Q: The site's only histidine sits on a beta strand of the target, a PepSY domain-containing protein from Betaproteobacteria.

The target reads: MRLHLLTTALLTALFSTSALAHDESPCTQEPENKWQPLSAALRKAEQAGHTVKNAEVHHKCYEIRGRTRDGKRFEMILNPVTLEARKAAQ

The starting minibinder, our first reference, reads: MRLRIDFLPDGSVRIRLETENAEYEFTFTREKLKNVSIYSDAEYEQLDEEARRYYRQVKAVLRELAARSQ

This is the structural model for those sequences.
Amino acid sequence: MRLHLLTTALLTALFSTSALAHDESPCTQEPENKWQPLSAALRKAEQAGHTVKNAEVHHKCYEIRGRTRDGKRFEMILNPVTLEARKAAQ
Amino acid sequence: MRLRIDFLPDGSVRIRLETENAEYEFTFTREKLKNVSIYSDAEYEQLDEEARRYYRQVKAVLRELAARSQ
Repeated sequence: MRLHLLTTALLTALFSTSALAHDESPCTQEPENKWQPLSAALRKAEQAGHTVKNAEVHHKCYEIRGRTRDGKRFEMILNPVTLEARKAAQ
Repeated sequence: MRLRIDFLPDGSVRIRLETENAEYEFTFTREKLKNVSIYSDAEYEQLDEEARRYYRQVKAVLRELAARSQ
């Protein structure tokens, strides 16, 4: 009875678009008292020549967005402990 | 648990904090940025514990902006 109905539709659900829409992994597992200041992350982006439009702290990451000197959009996702960039979102 | 800082074209700064229990929003005009220490103390008392952790990060950013507010 029940076995045949799950054949087609559920297989597509198992390939699960849900696992990929955005990166939910935290950048660090260290507590906030180990993090460098967000202002240091902003300075890093500015020293690279970028104009910062917004910054977020989300999922234990620093997310810095704005424009390059050439006017192109940039995004940096930084580990708040090390200020090392994780790969760009796009 | 999310903090967002927007650097607006008119030189003001919008800050949004989302904690497990509440959402907070502050806007600091360029005039307010000259007195950031005053505003940060008053607004700090209204925050829950989680928001207070993020607000310390916000204070550091606002302090730097105030120093460059020339």

What are variants judged on?

A: Every structure and binding outcome here is computed, and none is measured.

Q: Take R to F at position 2, Y to N at 54 and E to N at 64. On the binder's first strand, R2 rests against target H58. On its third helix, Y54 contacts target E32 and V57, and E64 contacts S39 and R43. Does this cost binding?

A: Yes, predicted binding drops. F2 adds contact with target E56, but N54 disengages and N64 loses the R43 salt bridge. Either loss could contribute.

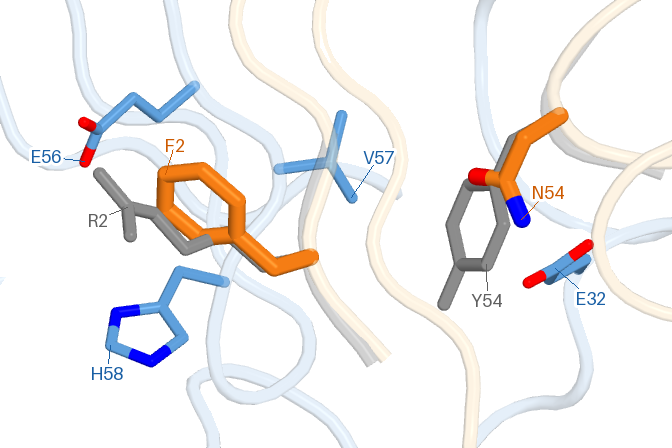
R to F at 2 and Y to N at 54, old side chains gray and new orange, with target E32, E56, V57 and H58 in blue. Throughout, dashed lines are the polar contacts of just the one model drawn; only those that persist from model to model count as bonds in the text.

Q: How do I to M at 5, Y to E at 39 and Y to A at 54 rate together? Strand residue I5 pairs backbones with target A55, while loop residue Y39 has no stable contact.

A: A predicted tie. M5 adds a backbone hydrogen bond to target N54, perhaps offsetting the lost Y54 contacts.

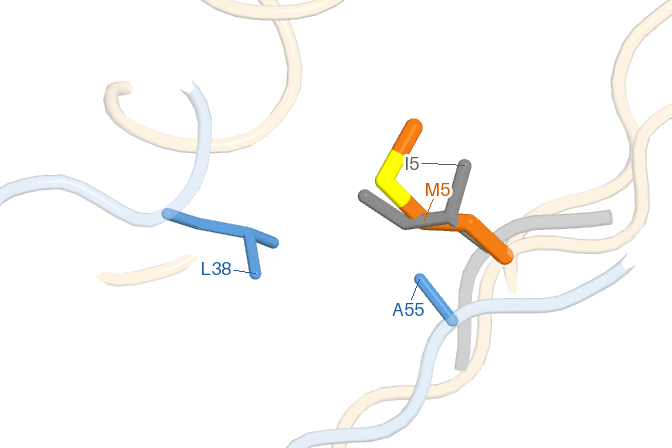
I to M at 5, with target L38 and A55.

Q: Is D to T at 6, F to E at 7 and R to H at 53 better or worse? On the strand, D6 grazes target K53 and N54, and F7 lies against both and V52. Helical R53 pairs with target E32.

A: Worse, as modelled. T6 hydrogen-bonds to target N54 and E7 forms a salt bridge with K53, which apparently cannot replace the ring's packing and the E32 bridge.

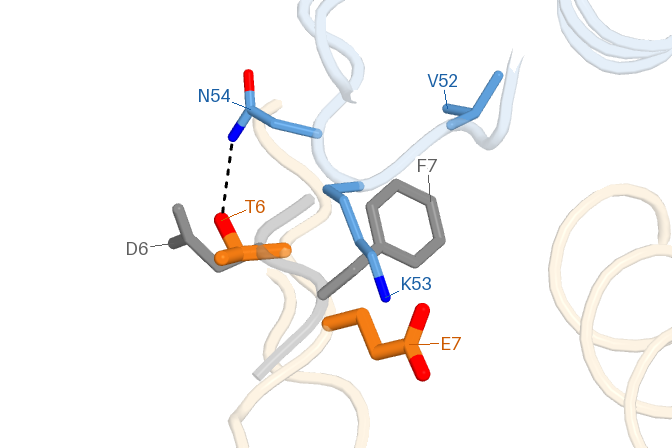
F to E at 7 and D to T at 6, with target V52, K53 and N54.

Q: Would N to E at 21, Y to A at 54 and A to I at 60 help or hurt? Loop residue N21 has no lasting contact, and helical A60 skims target S39.

A: Neither, by prediction. I60 reaches target P37, possibly compensating as position 54 lets go.

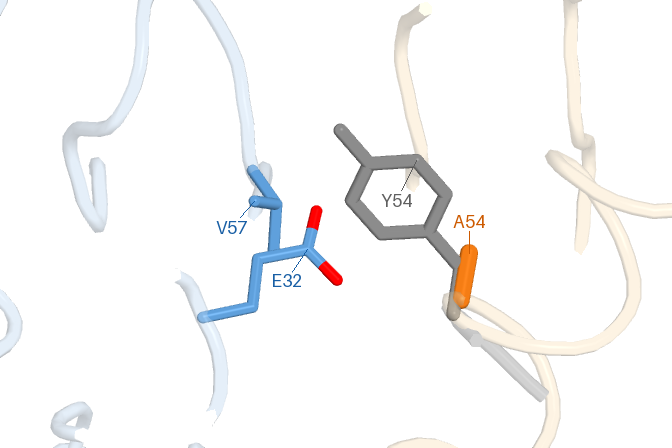
Y to A at 54, with target E32 and V57.

Q: Does binding survive L to S at 3, R to Y at 53 and Y to N at 54? Strand residue L3 both packs and pairs backbones with target V57.

A: No, predicted binding weakens sharply. S3 keeps only the backbone bond, Y53 touches target E32 without a salt bridge, and binder N54 detaches. Uncovering greasy V57 may be part of the cost.

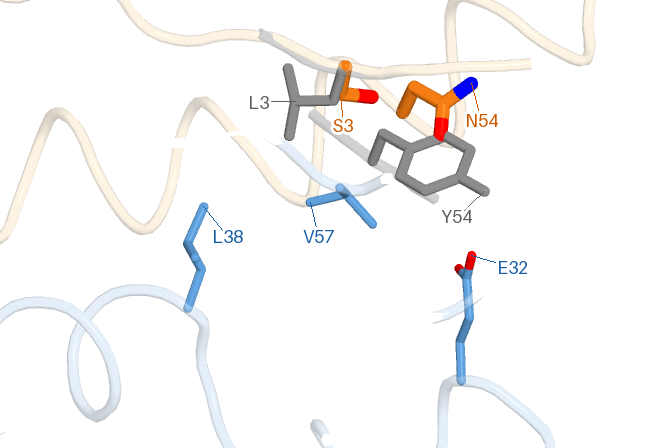
L to S at 3 and Y to N at 54, with target E32, L38 and V57.

Q: Do L to R at 3, I to Q at 5 and Q to N at 57 cost anything? Helical Q57 nestles against target P37 and L38, hydrogen-bonding to the L38 backbone and Y62.

A: Yes, the computed loss is large, and the binder shifts. R3 gains a salt bridge to target E32 and Q5 keeps its backbone bond, but the shorter N57 loses contact. Polar groups at 3 and 5 may also suit this hydrophobic patch poorly.

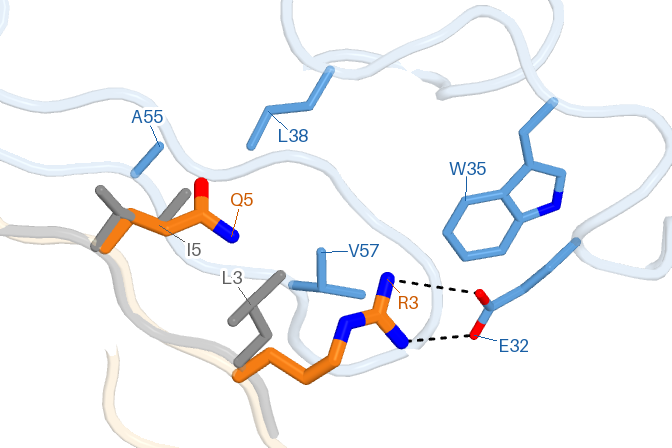
L to R at 3 and I to Q at 5, with target E32, W35, L38, A55 and V57.

Q: How about R to K at 68, where the third helix forms a salt bridge with target E46?

A: A modelled tie. Lysine keeps the bridge, so either positive side chain seems adequate.

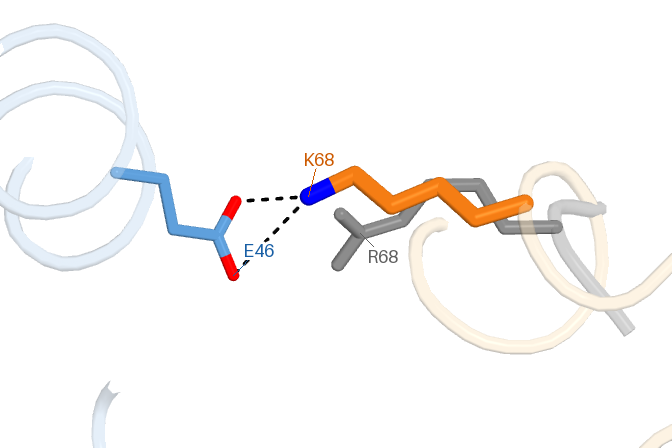
R to K at 68, with target E46.

Q: Is L to I at 3, against target V57, better or worse?

A: About the same, by prediction. Isoleucine preserves the packing and backbone bond, probably because it is similarly sized and hydrophobic.

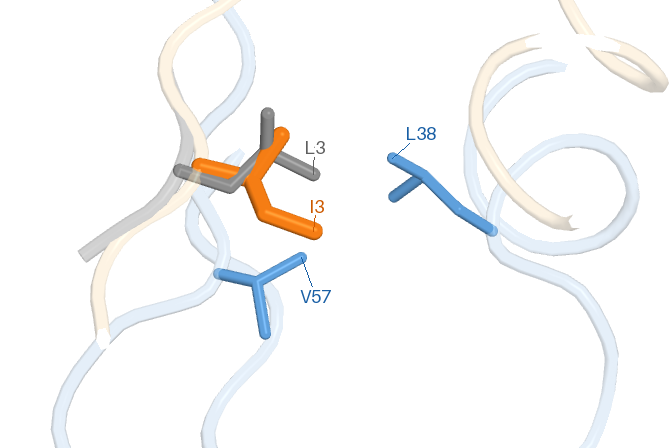
L to I at 3, with target L38 and V57.

Q: Would E to D at 43, Q to E at 57 and V to R at 61 help or hurt? E43, on the second helix, has no stable contact. V61, on the third, sits against target L38, S39 and L42.

A: They are predicted to hurt. E57 loses the glutamine's contacts and R61 only brushes target S39. Charges probably fit badly beside those leucines.

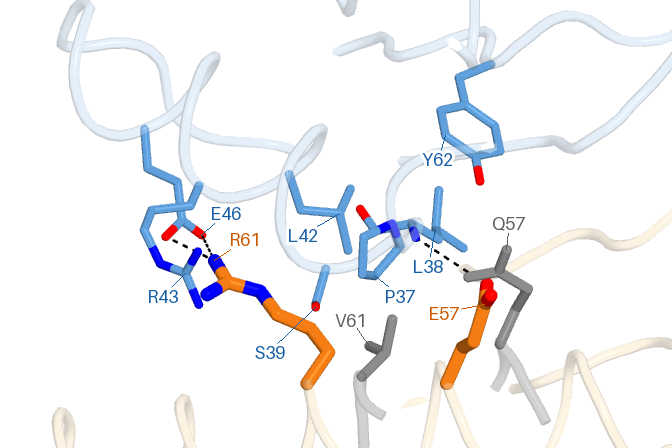
V to R at 61 and Q to E at 57, with target P37, L38, S39, L42 and Y62.

Q: Does binding survive I to M at 5, A to L at 60 and R to K at 68, beside target A55, S39 and E46 respectively?

A: Yes, predicted binding improves, and all three enter the reference. M5 adds its backbone bond to target N54, K68 keeps the bridge, and L60 makes no steady contact. Binder Q57 loses its L38 packing and Y62 bond, so contacts don't readily explain the gain.

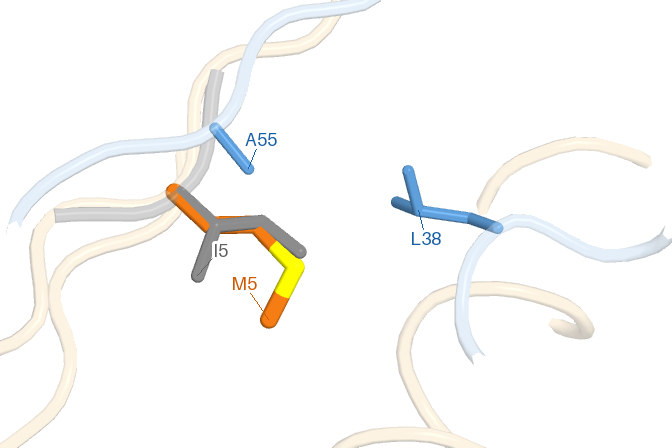
I to M at 5, with target L38 and A55.

Q: Does Y to E at 39 alone, in the noncontacting loop, cost anything?

A: No, modelled binding holds, probably because glutamate also stays clear of the target.

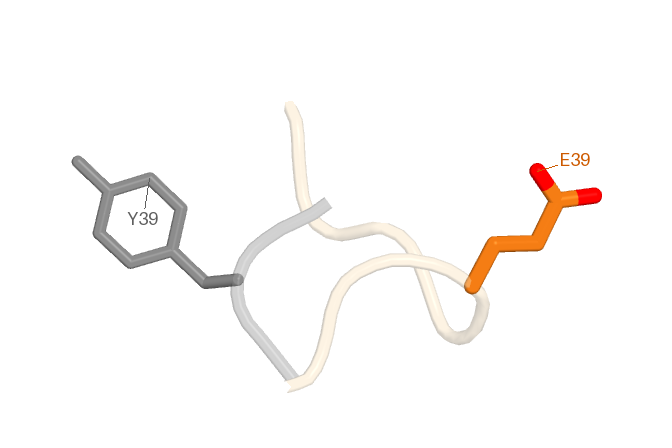
Y to E at 39, with no target residue nearby.

Q: How does F to I at 7 rate, replacing the ring against target V52, K53 and N54?

A: Worse, as computed. The backbone bond to K53 stays and binder M5 reaches target L42, but I7 loses the packing, suggesting that hydrophobicity alone is insufficient.

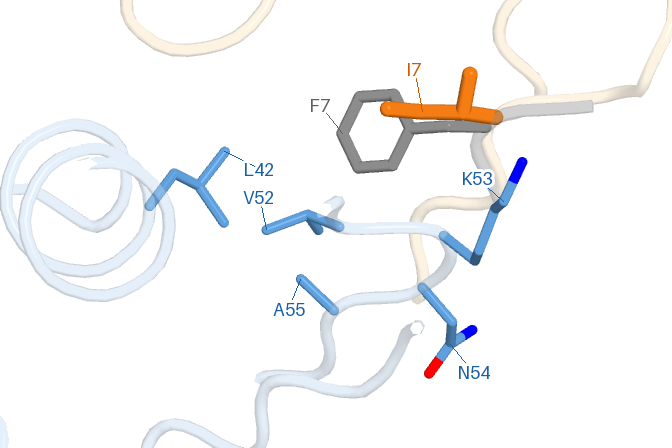
F to I at 7, with target L42 and V52 through A55.

Q: Is F to M at 7, Q to L at 46 and E to Q at 64 better or worse? Second-helix Q46 lacks a stable contact, while E64 bridges to target R43.

A: Predicted binding is worse. M7 packs against target V52 and K53 but not N54, and Q64 trades the salt bridge for hydrogen bonds and packing. Either change could be responsible.

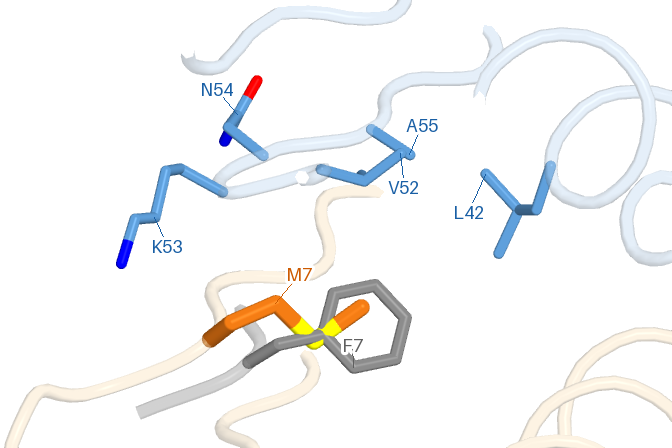
F to M at 7, with target L42 and V52 through A55.

Q: Would F to D at 7 help or hurt on that same patch?

A: It is predicted to hurt greatly, and no reliable bound arrangement emerges. A short, charged side chain is presumably a poor substitute for a broad ring.

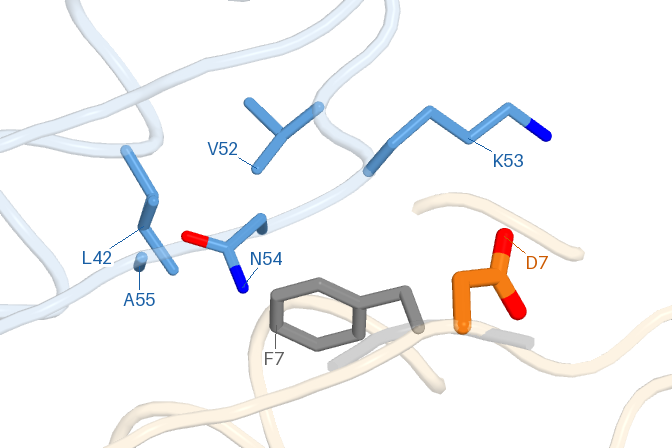
F to D at 7, with target L42 and V52 through A55.

Q: Does binding survive M to L at 5, Y to A at 54 and K to R at 68? M5 bonds to target N54 and A55, Y54 touches E32 and V57, and K68 pairs with E46.

A: No, it weakens in the prediction. R68 keeps the bridge, but L5 loses the N54 bond and A54 disengages. Removing the tyrosine may matter more without a compensating contact.

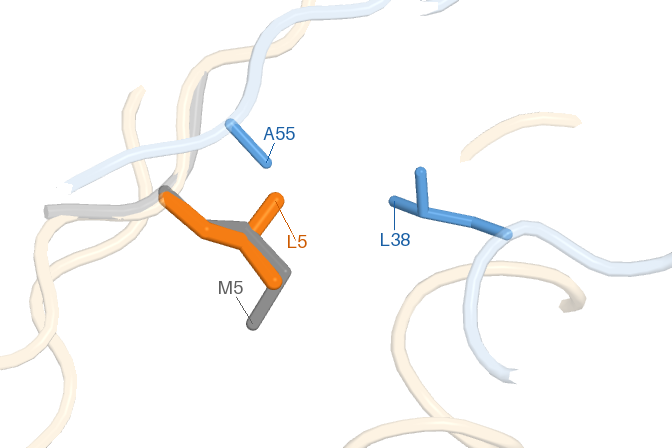
M to L at 5, with target L38 and A55.

Q: Does Y to F at 54 cost anything, given the tyrosine's hydrogen bond to target E32?

A: No cost is predicted. F54 packs against target E32, W35 and V57, so the hydroxyl looks dispensable.

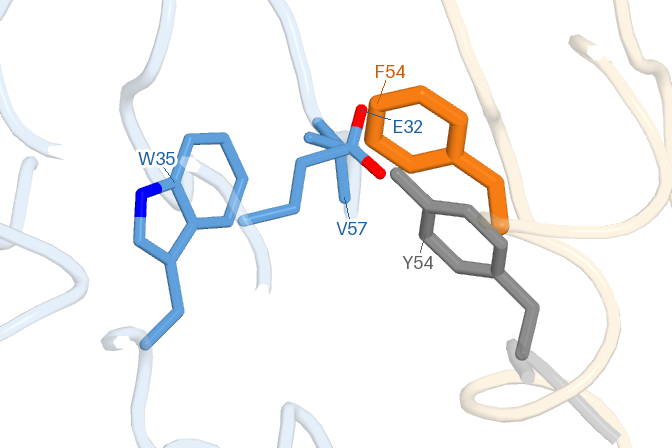
Y to F at 54, with target E32, W35 and V57.

Q: Better, worse or tied for F to N at 7, where the ring covers target V52 through N54?

A: Far worse, as modelled. N7 hydrogen-bonds to the V52 backbone, but the binder shifts and its Q57 loses the bond to target L38. Again, a polar contact seems unable to replace the ring.

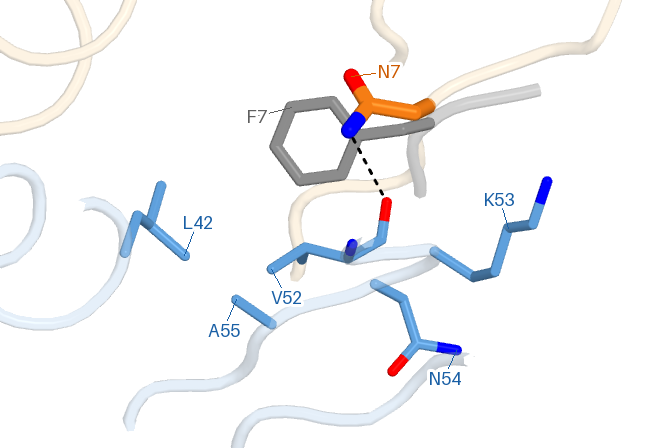
F to N at 7, with target L42 and V52 through A55.

Q: Is F to Y at 26 better or worse? This third-strand residue has no stable target contact.

A: Predicted binding drops. Y26 has none either, so the contacts leave this unexplained.

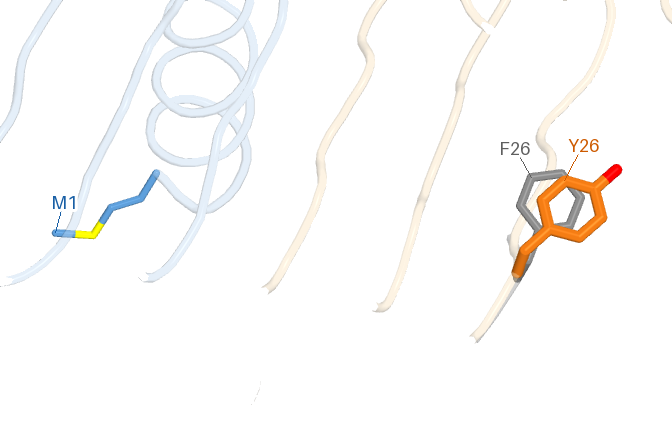
F to Y at 26, with target M1.

Q: Would M to G at 1 help or hurt? The binder's terminal methionine only grazes target V57 and H58.

A: It is predicted to help, and joins the reference. G1 grazes the same residues, while binder E64 gains packing against target S39 and Y54 releases target E32. These changes offer no clear cause.

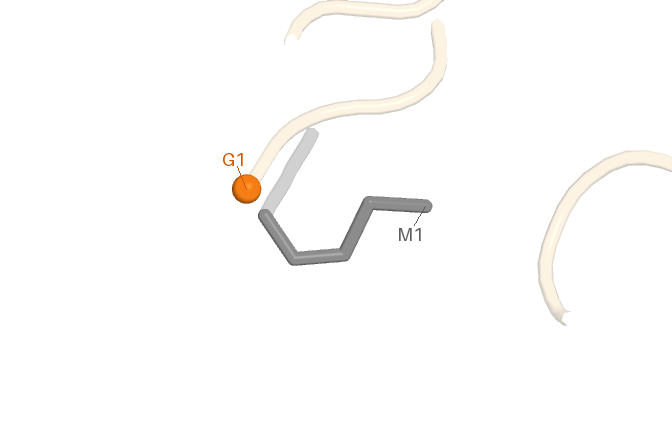
M to G at 1, with no target residue drawn.

Q: Which design is best overall?

A: The one carrying G1, M5, L60 and K68, predicted to bind far better than the start: GRLRMDFLPDGSVRIRLETENAEYEFTFTREKLKNVSIYSDAEYEQLDEEARRYYRQVKLVLRELAAKSQ

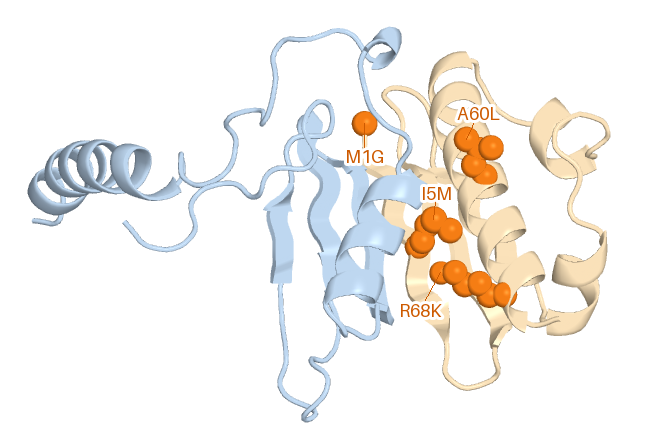
The final complex, with the target pale blue, the binder pale orange and changed side chains as orange spheres.

Q: What does this target want from a binder?

A: The predictions favor a strand whose positions 3, 5 and 7 pair backbones with target V57, A55 and K53. Phenylalanine at 7 is the clearest preference, with leucine or isoleucine at 3. Methionine at 5 fits, though its benefit is never isolated, and glycine at 1 beats methionine.

On the binder's helix, they favor glutamine at 57 and a small hydrophobe at 61 beside target L38, while either tyrosine or phenylalanine serves at 54. Around these, binder R53, E64 and a positive residue at 68 complement target E32, R43 and E46. They argue against tyrosine at 26, against polar residues at 3 or 61, although those appear only in combinations, and above all against short polar side chains at 7.